Editing a minibinder against the RuBisCO chaperone RbcX

The target is cyanobacterial RbcX: MYPKQVAAETAKVLQSYLTYQAIKTIIAQLAETNPPMALWLTEYSSGNKVQDGEAYLQGLMLEHKDLVIRILEVRENLAEQVLDFLPEMVRQNLQQSGLHNRRQLLERLTRSLPPDSDTPNSNIS

The starting binder has 87 residues: DLKEELEEAFEEGKKIFKEIKKRLGDDYKFAVKLYFKLVEFLFIRKYIKGKSPEASEKYKKFLEELEKRKKEIEKEVEEEEKKKKKQ

The two are predicted to dock like this:
Amino acid sequence: MYPKQVAAETAKVLQSYLTYQAIKTIIAQLAETNPPMALWLTEYSSGNKVQDGEAYLQGLMLEHKDLVIRILEVRENLAEQVLDFLPEMVRQNLQQSGLHNRRQLLERLTRSLPPDSDTPNSNIS
Amino acid sequence: DLKEELEEAFEEGKKIFKEIKKRLGDDYKFAVKLYFKLVEFLFIRKYIKGKSPEASEKYKKFLEELEKRKKEIEKEVEEEEKKKKKQ
């Protein structure tokens, strides 16, 4: 019955929503740049796998670490677009949960985010 | 009284959700879930005071009404999706 618990639950639902939208964005990008990978990711995402966004990302990490990093980057961007509209308790929970989950997933990687190739942090948009 | 408080929570939740949906796009599977969680939070914060038997009963009635409205919307979404598949 306490608002703290419901605020945390609301932030969790919002994070799953953000994860799903980030996955759709990445599939759309891949459809333009790497259609076989877009098809693979679409098939991987079929069924109910996306319902639990964190389990989805943990599983994807085993196959394509780079896609997980891209999904997390897009999710963070989407979260920033909606932060100002959230009730403060929900916003605080989303920000704390997002940082914690990103850190946990990145700690499973053996290397830092790959800054290589010609797509550095500032040129993409 | 409960009815008025419910409508205030739904209206406030609708305003927040509209801005979220505008920026994140439309997916009824997660959107409906998020909307009703927002409404639950807003109602509890404003109208559920303390842990008295009266507050517990009020919260229980609120949850029953919330679930009823959620099921109605889920039916409408399913029917809309069926129309899209036909035409």
């Amino acid at each position: 019955m306490y608002p703290k618990q419901v605020a945390a639950e609301t932030a969790k639902v919002l994070q799953s929503y953000l994860t799903y939208q980030a996955i759709k964005t990445i599939i759309a990008q891949l459809a333009e740049t790497n259609p076989p990978m877009a098809l693979w990711l679409t098939e991987y995402s079929s069924g109910n796998k996306v319902q639990d966004g964190e389990a989805y990302l943990q599983g994807l990490m085993l196959e394509h670490k780079d896609l997980v990093i891209r999904i997390l980057e897009v999710r963070e961007n989407l979260a920033e677009q909606v932060l100002d509209f959230l009730p403060e308790m929900v916003r605080q929970n989303l920000q704390q949960s997002g940082l914690h989950n990103r850190r946990q997933l990145l700690e499973r990687l053996t290397r830092s985010l790959p800054p290589d190739s010609d797509t550095p942090n500032s040129n993409i948009s | 009284d409960l009815k008025e408080e419910l409508e205030e929570a739904f209206e406030e939740g609708k305003k927040i959700f509209k801005e979220i949906k505008k920026r994140l796009g439309d997916d009824y599977k997660f959107a409906v879930k998020l909307y009703f969680k927002l409404v639950e939070f807003l109602f509890i914060r404003k109208y559920i005071k303390g842990k008295s038997p009266e507050a517990s009963e009020k919260y229980k009635k609120f949850l029953e009404e919330l679930e009823k409205r959620k099921k109605e919307i889920e039916k409408e979404v399913e029917e809309e999706e069926k129309k899209k598949k036909k035409q």

The site includes the target's N-terminus, a helical face running from Pro3 to Tyr20, and a largely hydrophobic patch from Leu78 to Val90. The binder's first helix lies against that patch, while its second follows the helical face. All complexes here are modeled, so structures and binding outcomes alike are predictions, not measurements. Each variant is compared with the template, the best design up to that point.

Ile20Phe+Lys21His+Phe41Ala+Arg45Asn is predicted to weaken binding sharply, and yields no reliable complex. In the template, Phe41 sits among the target's Pro3, Ala7, Pro87, Met89 and Val90, a nonpolar pocket that alanine would leave mostly empty. Phenylalanine may also crowd the target's Val82 and Leu86, where Ile20 rests. The binder's Lys21 and Arg45 only graze the target, making them less likely causes.

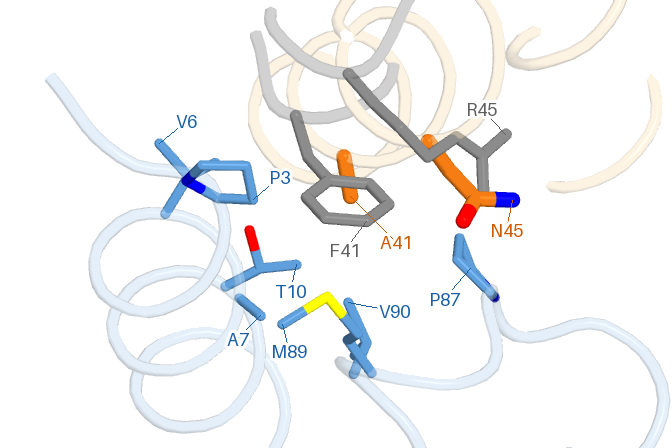
Phe41Ala and Arg45Asn near the target's Pro3, Pro87 and Met89, with old side chains gray, new ones orange and target residues blue. In every panel, a dashed line is a polar contact in that particular model; a bond that most other predictions lack is treated as absent in the text.

Gly13Ala+Phe41His+Lys51Asp+Tyr59Arg is a much poorer predicted binder, with no dependable placement. Histidine keeps a ring at position 41 but brings polar nitrogens into that greasy pocket. The variant also replaces Lys51, which hydrogen bonds to the target's Tyr2, and Tyr59, which rests on its Met1. The binder's Gly13 has no stable contact to lose.

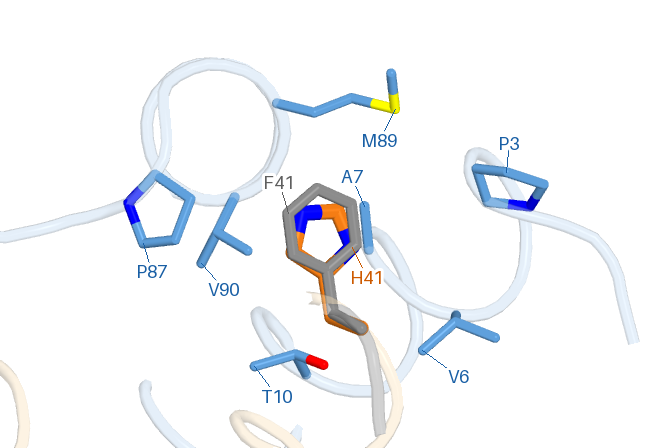
Phe41His with the target's Pro3, Ala7, Pro87, Met89 and Val90.

With Leu34Ala+Lys37Glu, predicted affinity decreases steeply and the binding mode becomes uncertain. Both positions are on the binder's second helix. Leu34 covers the target's Val13, Leu14 and Tyr17, which alanine would struggle to reach. Lys37 forms a salt bridge with the target's Glu9, so glutamate would turn attraction into repulsion. Either could be enough.

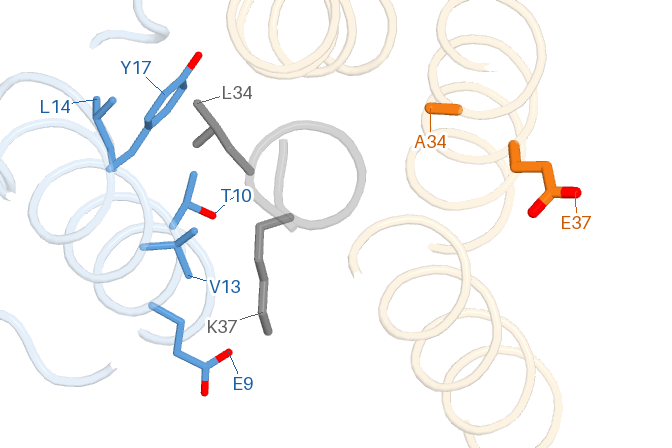
Lys37Glu and Leu34Ala overlaid on the template's pose, near the target's Glu9, Val13 and Tyr17.

Ile44Phe+Tyr59Ile is computed to be strongly unfavorable and gives no trustworthy pose. Ile44 fits against the target's Pro3 and Val6, where a rigid ring may be too bulky. On the binder's third helix, isoleucine would offer the target's Met1 less surface than Tyr59 does. Keeping side chains hydrophobic does not guarantee a fit.

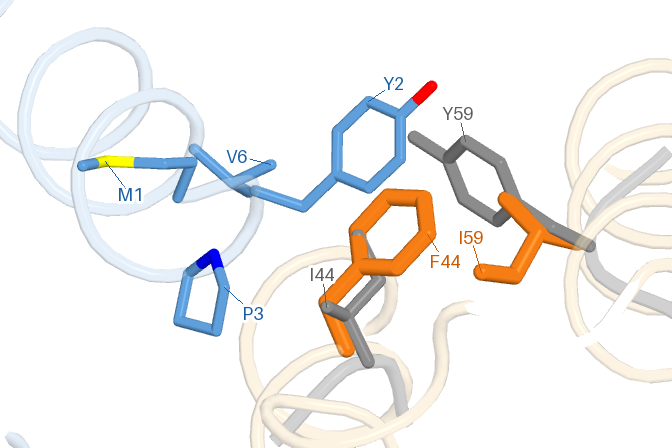
Ile44Phe and Tyr59Ile beside the target's Met1, Tyr2, Pro3 and Val6.

Predicted binding weakens greatly with Arg23Val+Leu24Lys+Asp27Glu+Leu34Phe, which fails to settle convincingly on the target. Leu24, at the end of the binder's first helix, nestles among the target's Tyr17, Leu18, Leu78 and Val82, a costly place to bury a charge. Valine also lacks the reach of Arg23 toward the target's Gln81 and Phe85. The other edits lengthen a hydrogen-bonding partner of the target's Tyr20 and add bulk over its Val13.

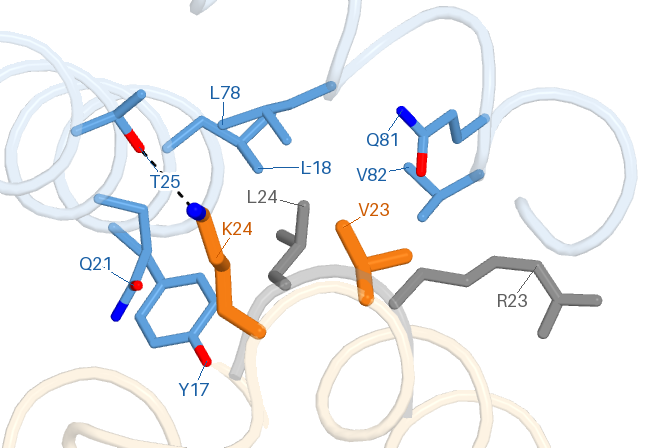
Leu24Lys and Arg23Val near the target's Tyr17, Leu18, Leu78, Gln81 and Val82.

Leu24Met+Phe30Gln+Lys33Met+Glu40Phe is also a far poorer predicted binder, lacking a well-defined complex. Phe30 spreads across the target's Ser16, Tyr17 and Tyr20, and glutamine would give up that aromatic packing. Methionine changes the shapes offered by Leu24 and by Lys33, which leans on the target's Val13. Removing the binder's Glu40 should ease repulsion from the target's Glu9, but any such benefit is outweighed.

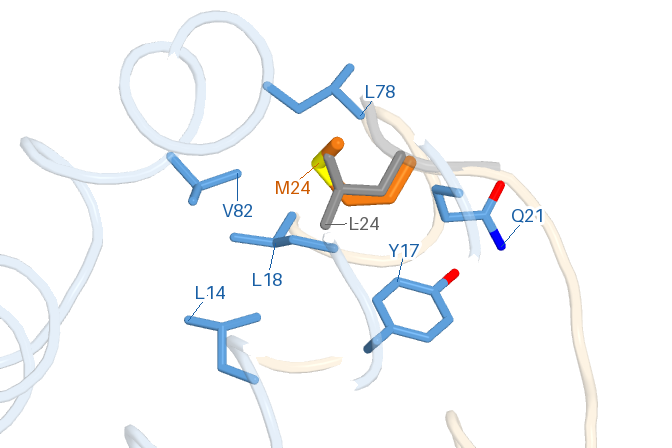
Leu24Met among the target's Leu14, Tyr17, Leu18, Leu78 and Val82.

Lys33Met+Lys37Glu is predicted to weaken binding severely, again without a credible pose. Methionine could plausibly cover the target's Val13 as the lysine chain does, so suspicion falls on the charge reversal facing the target's Glu9. It now appears in two losing variants, although never alone.

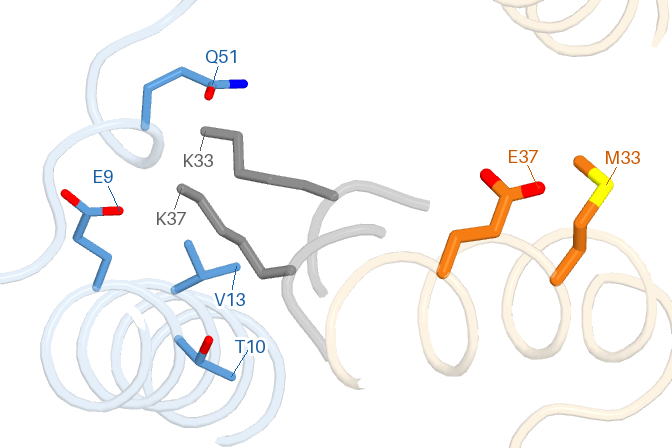
Lys37Glu and Lys33Met superimposed on the template's pose, with the target's Glu9, Thr10 and Val13.

For Phe41Trp+Lys51Met, predicted affinity decreases drastically and no clear docking emerges. Tryptophan has suitable chemistry for the pocket around the target's Pro87 and Met89, but may be too large. Methionine also lacks the amine that the binder's Lys51 could use in its hydrogen bond to the target's Tyr2.

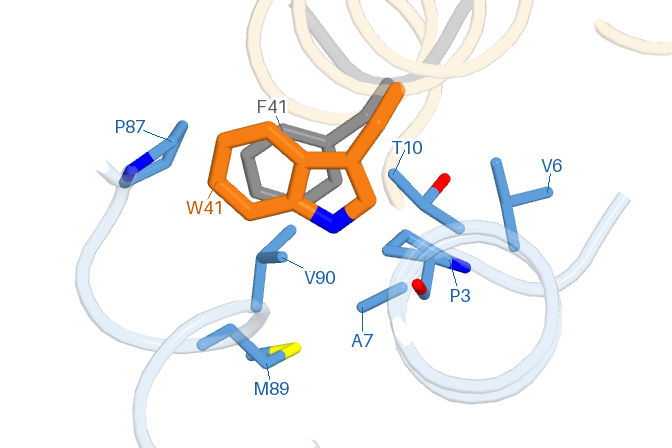
Phe41Trp with the target's Pro3, Ala7, Pro87, Met89 and Val90.

Asp26Leu+Lys29Tyr is predicted to strengthen binding. At the start of the second helix, Lys29 has no lasting contact, whereas Tyr29 rests against the target's Gln51, extending the interface. In the preceding loop, Leu26 only brushes the target's Tyr17, much as the aspartate does. The binder's Asp27 loses its hydrogen bond to the target's Tyr20. The new ring contact is a plausible source of the gain, though the edits are not separated. Both carry forward into the new template.

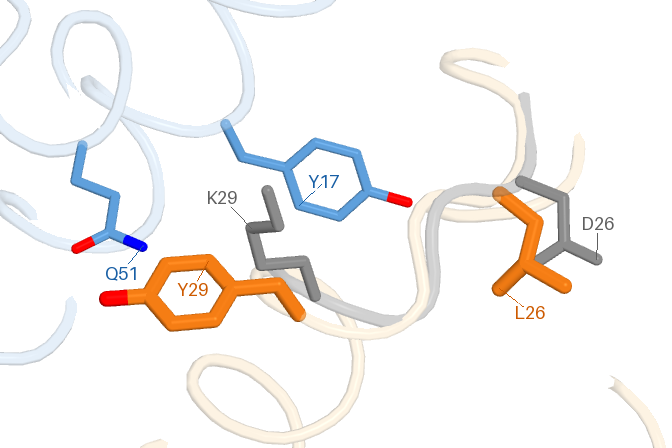
Asp26Leu and Lys29Tyr with the target's Tyr17 and Gln51.

Lys33His+Leu38Ile is computed to be highly unfavorable, leaving the binder's position unresolved. Histidine lacks the flexible chain that Lys33 lays over the target's Val13. Isoleucine branches closer to the backbone than Leu38, and may fit badly against the target's Thr10 and Pro87. The old contacts alone do not explain so large an effect.

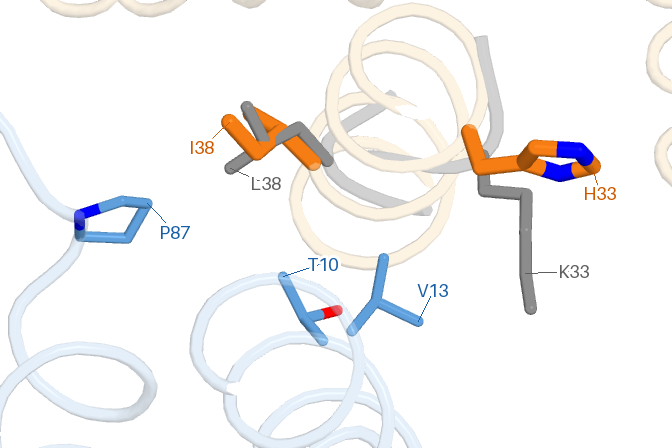
Leu38Ile and Lys33His near the target's Thr10, Val13 and Pro87.

Glu40Met+Phe41Trp makes a much poorer predicted binder, for which no reliable pose is found. Methionine looks a reasonable replacement for Glu40 against the target's Val6. Tryptophan at binder position 41, however, has now fared badly alongside two different edits, supporting the inference that the pocket has little spare room.

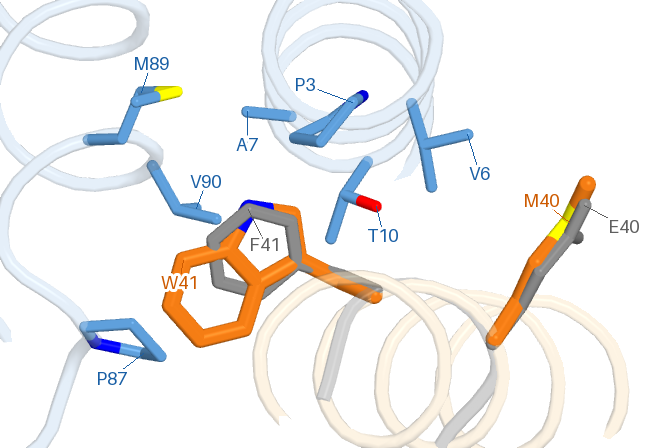
Phe41Trp and Glu40Met beside the target's Pro3, Val6, Pro87 and Met89.

With Arg23Lys+Asp27Asn+Ile44Val+Lys51Arg, predicted affinity increases. Asn27 restores the loop's hydrogen bond to the target's Tyr20. Lys23 keeps the packing against the target's Gln81, Val82 and Phe85, though it loses arginine's hydrogen bond to the Gln81 backbone. The smaller Val44 touches the target's Tyr2 and Pro3 instead of Pro3 and Val6, and Arg51 stays against Tyr2. These conservative edits may refine the fit, but none can be credited individually. All four join the template.

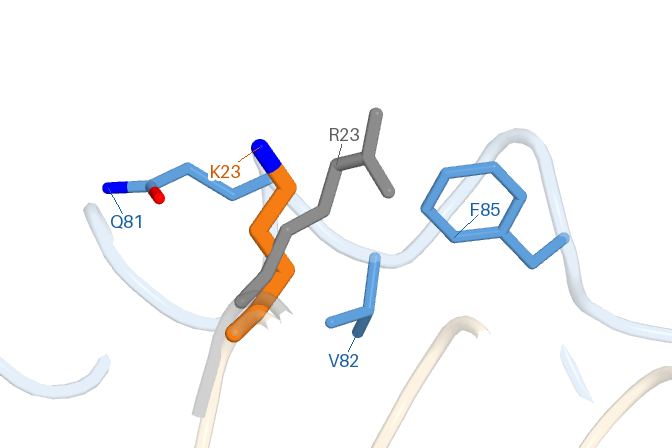
Arg23Lys with the target's Gln81, Val82 and Phe85.

Glu19Met+Leu24Met+Tyr29Glu+Ile48Thr is predicted to weaken binding substantially. Met24 gains packing and a backbone hydrogen bond with the target's Gln21 but loses its Leu78, and Glu29 barely reaches the target's Gln51. Met19 stays on the target's Phe85, while Thr48 picks up its Pro3. Elsewhere, the binder's Ile20 and Phe41 lose contact with the target's Leu86 and Val6, respectively. The new contacts apparently cannot repay the lost hydrophobic and aromatic packing.

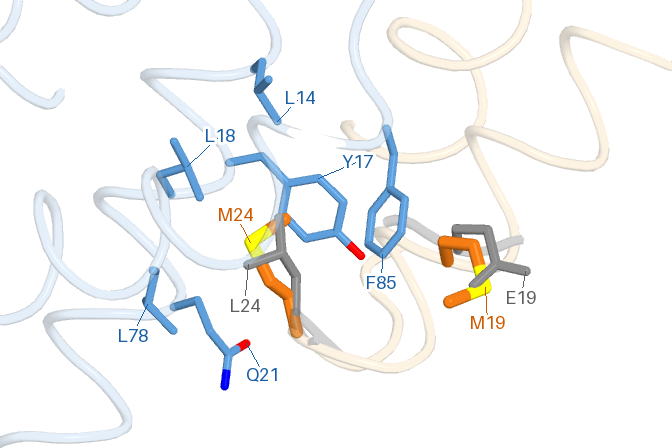
Leu24Met and Glu19Met near the target's Leu18, Gln21, Leu78 and Phe85.

Glu19Lys+Arg51Asp leaves predicted affinity about the same, so the template stays. Lys19 lies against the target's Phe85 as the glutamate does, suggesting that this contact depends more on the carbon chain than the charge. The binder's Ile20 now touches that ring too. Asp51 largely withdraws from the target's Tyr2, so either that contact is dispensable or the other changes offset it.

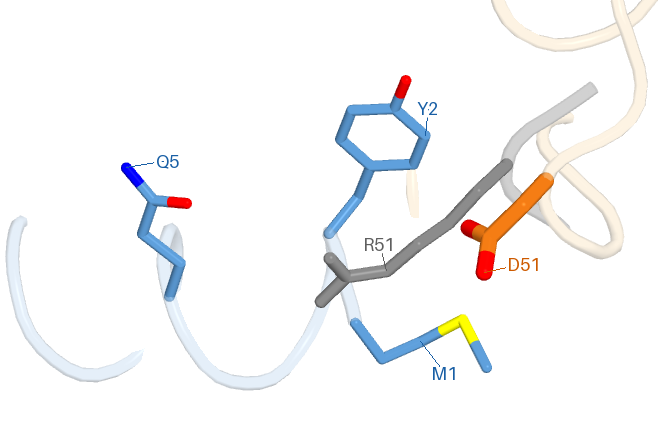
Arg51Asp by the target's Met1, Tyr2 and Gln5.

Leu42Ser+Arg51Lys is computed to be roughly neutral and is not kept. Leu42 only skims the target's Pro87, so serine has little to lose, and Lys51 rests on the target's Met1 instead of Tyr2. The binder gains contacts with the target's Gln21 and Val50, while losing the Asn27 hydrogen bond and the packing of Lys23 on the target's Phe85. These exchanges seem to balance.

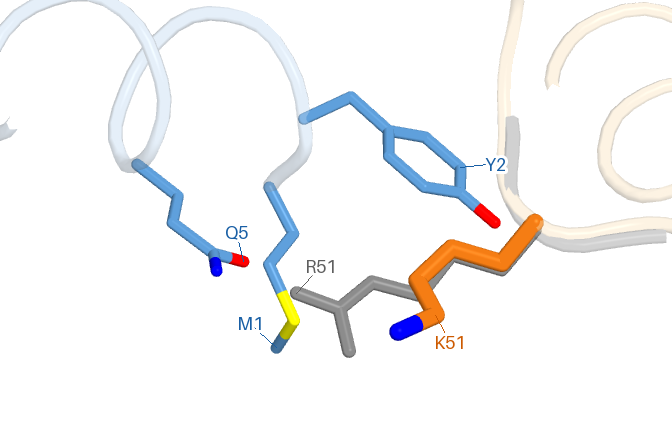
Arg51Lys by the target's Met1, Tyr2 and Gln5.

Predicted affinity decreases heavily with Phe30Gln+Lys37Gly+Leu38Ile+Glu40Ile, and the complex is no longer well determined. All four edits fall on the second helix. Glutamine removes the ring that now spans the target's Ser16, Tyr17, Tyr20 and Gln51. Glycine deletes the salt bridge to the target's Glu9 and may loosen the helix. The isoleucines change the shapes facing the target's Thr10 and Val6.

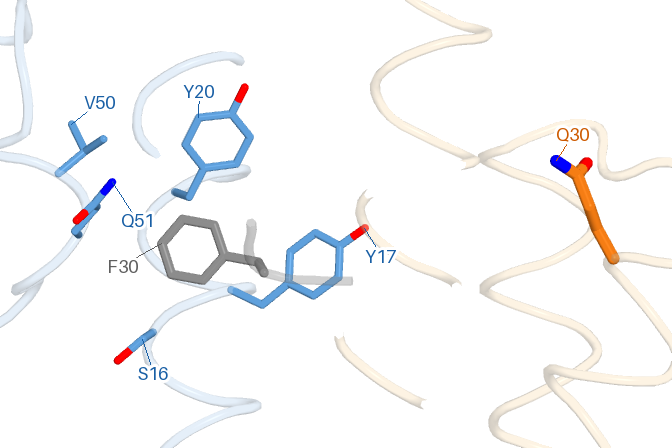
Phe30Gln placed on the template's pose, with the target's Ser16, Tyr17, Tyr20 and Gln51.

Asn27Asp+Lys37Trp+Leu38His+Arg51Met is a far poorer predicted binder, with no convincing pose. Tryptophan cannot replace the charge pairing between Lys37 and the target's Glu9, and histidine puts a polar ring where Leu38 meets the target's Thr10. These are the likelier causes, since earlier templates accommodate Asp27 against the target's Tyr20, and binder position 51 has accepted quite different residues.

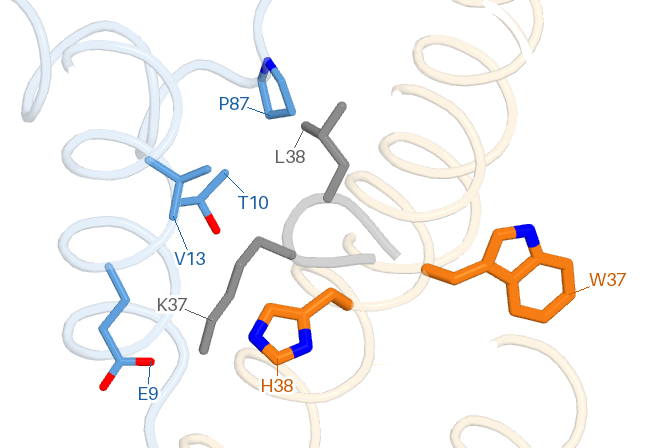
Lys37Trp and Leu38His overlaid on the template's pose, near the target's Glu9, Thr10, Val13 and Pro87.

The best design overall carries Arg23Lys+Asp26Leu+Asp27Asn+Lys29Tyr+Ile44Val+Lys51Arg. It is a far better predicted binder than the start, with a confidently modeled interface: DLKEELEEAFEEGKKIFKEIKKKLGLNYYFAVKLYFKLVEFLFVRKYIKGRSPEASEKYKKFLEELEKRKKEIEKEVEEEEKKKKKQ

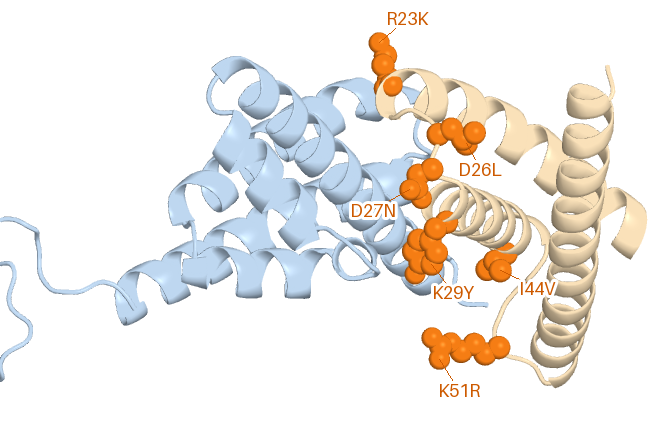
The final complex, with the target pale blue, the binder pale orange and side chains that differ from the start as orange spheres.

The predictions favor a closely fitted hydrophobic core, although every variant combines edits, so preferences at single positions are inferences. The binder keeps Phe41 in the pocket between the target's Pro3 and Met89, Phe30 over the target's Tyr17 and Tyr20, and aliphatic side chains at 20, 24, 34 and 38. Lys37 supplies a positive charge opposite the target's Glu9, and Lys33 lays a long chain over its Val13. Every variant that changes one of these is a much poorer predicted binder.

The predicted gains come around that core, in variants that add Tyr29 against the target's Gln51, Asn27 hydrogen bonding to its Tyr20, and a compact Val44 by its Pro3. Binder positions 19, 42 and 51 appear more forgiving. The predictions argue against shrinking, enlarging or adding polarity to Phe41, burying charge at binder position 24, losing the ring at 30, or removing the positive charge at 37. Even mild core swaps, such as leucine to isoleucine or methionine, appear only in variants computed to be unfavorable.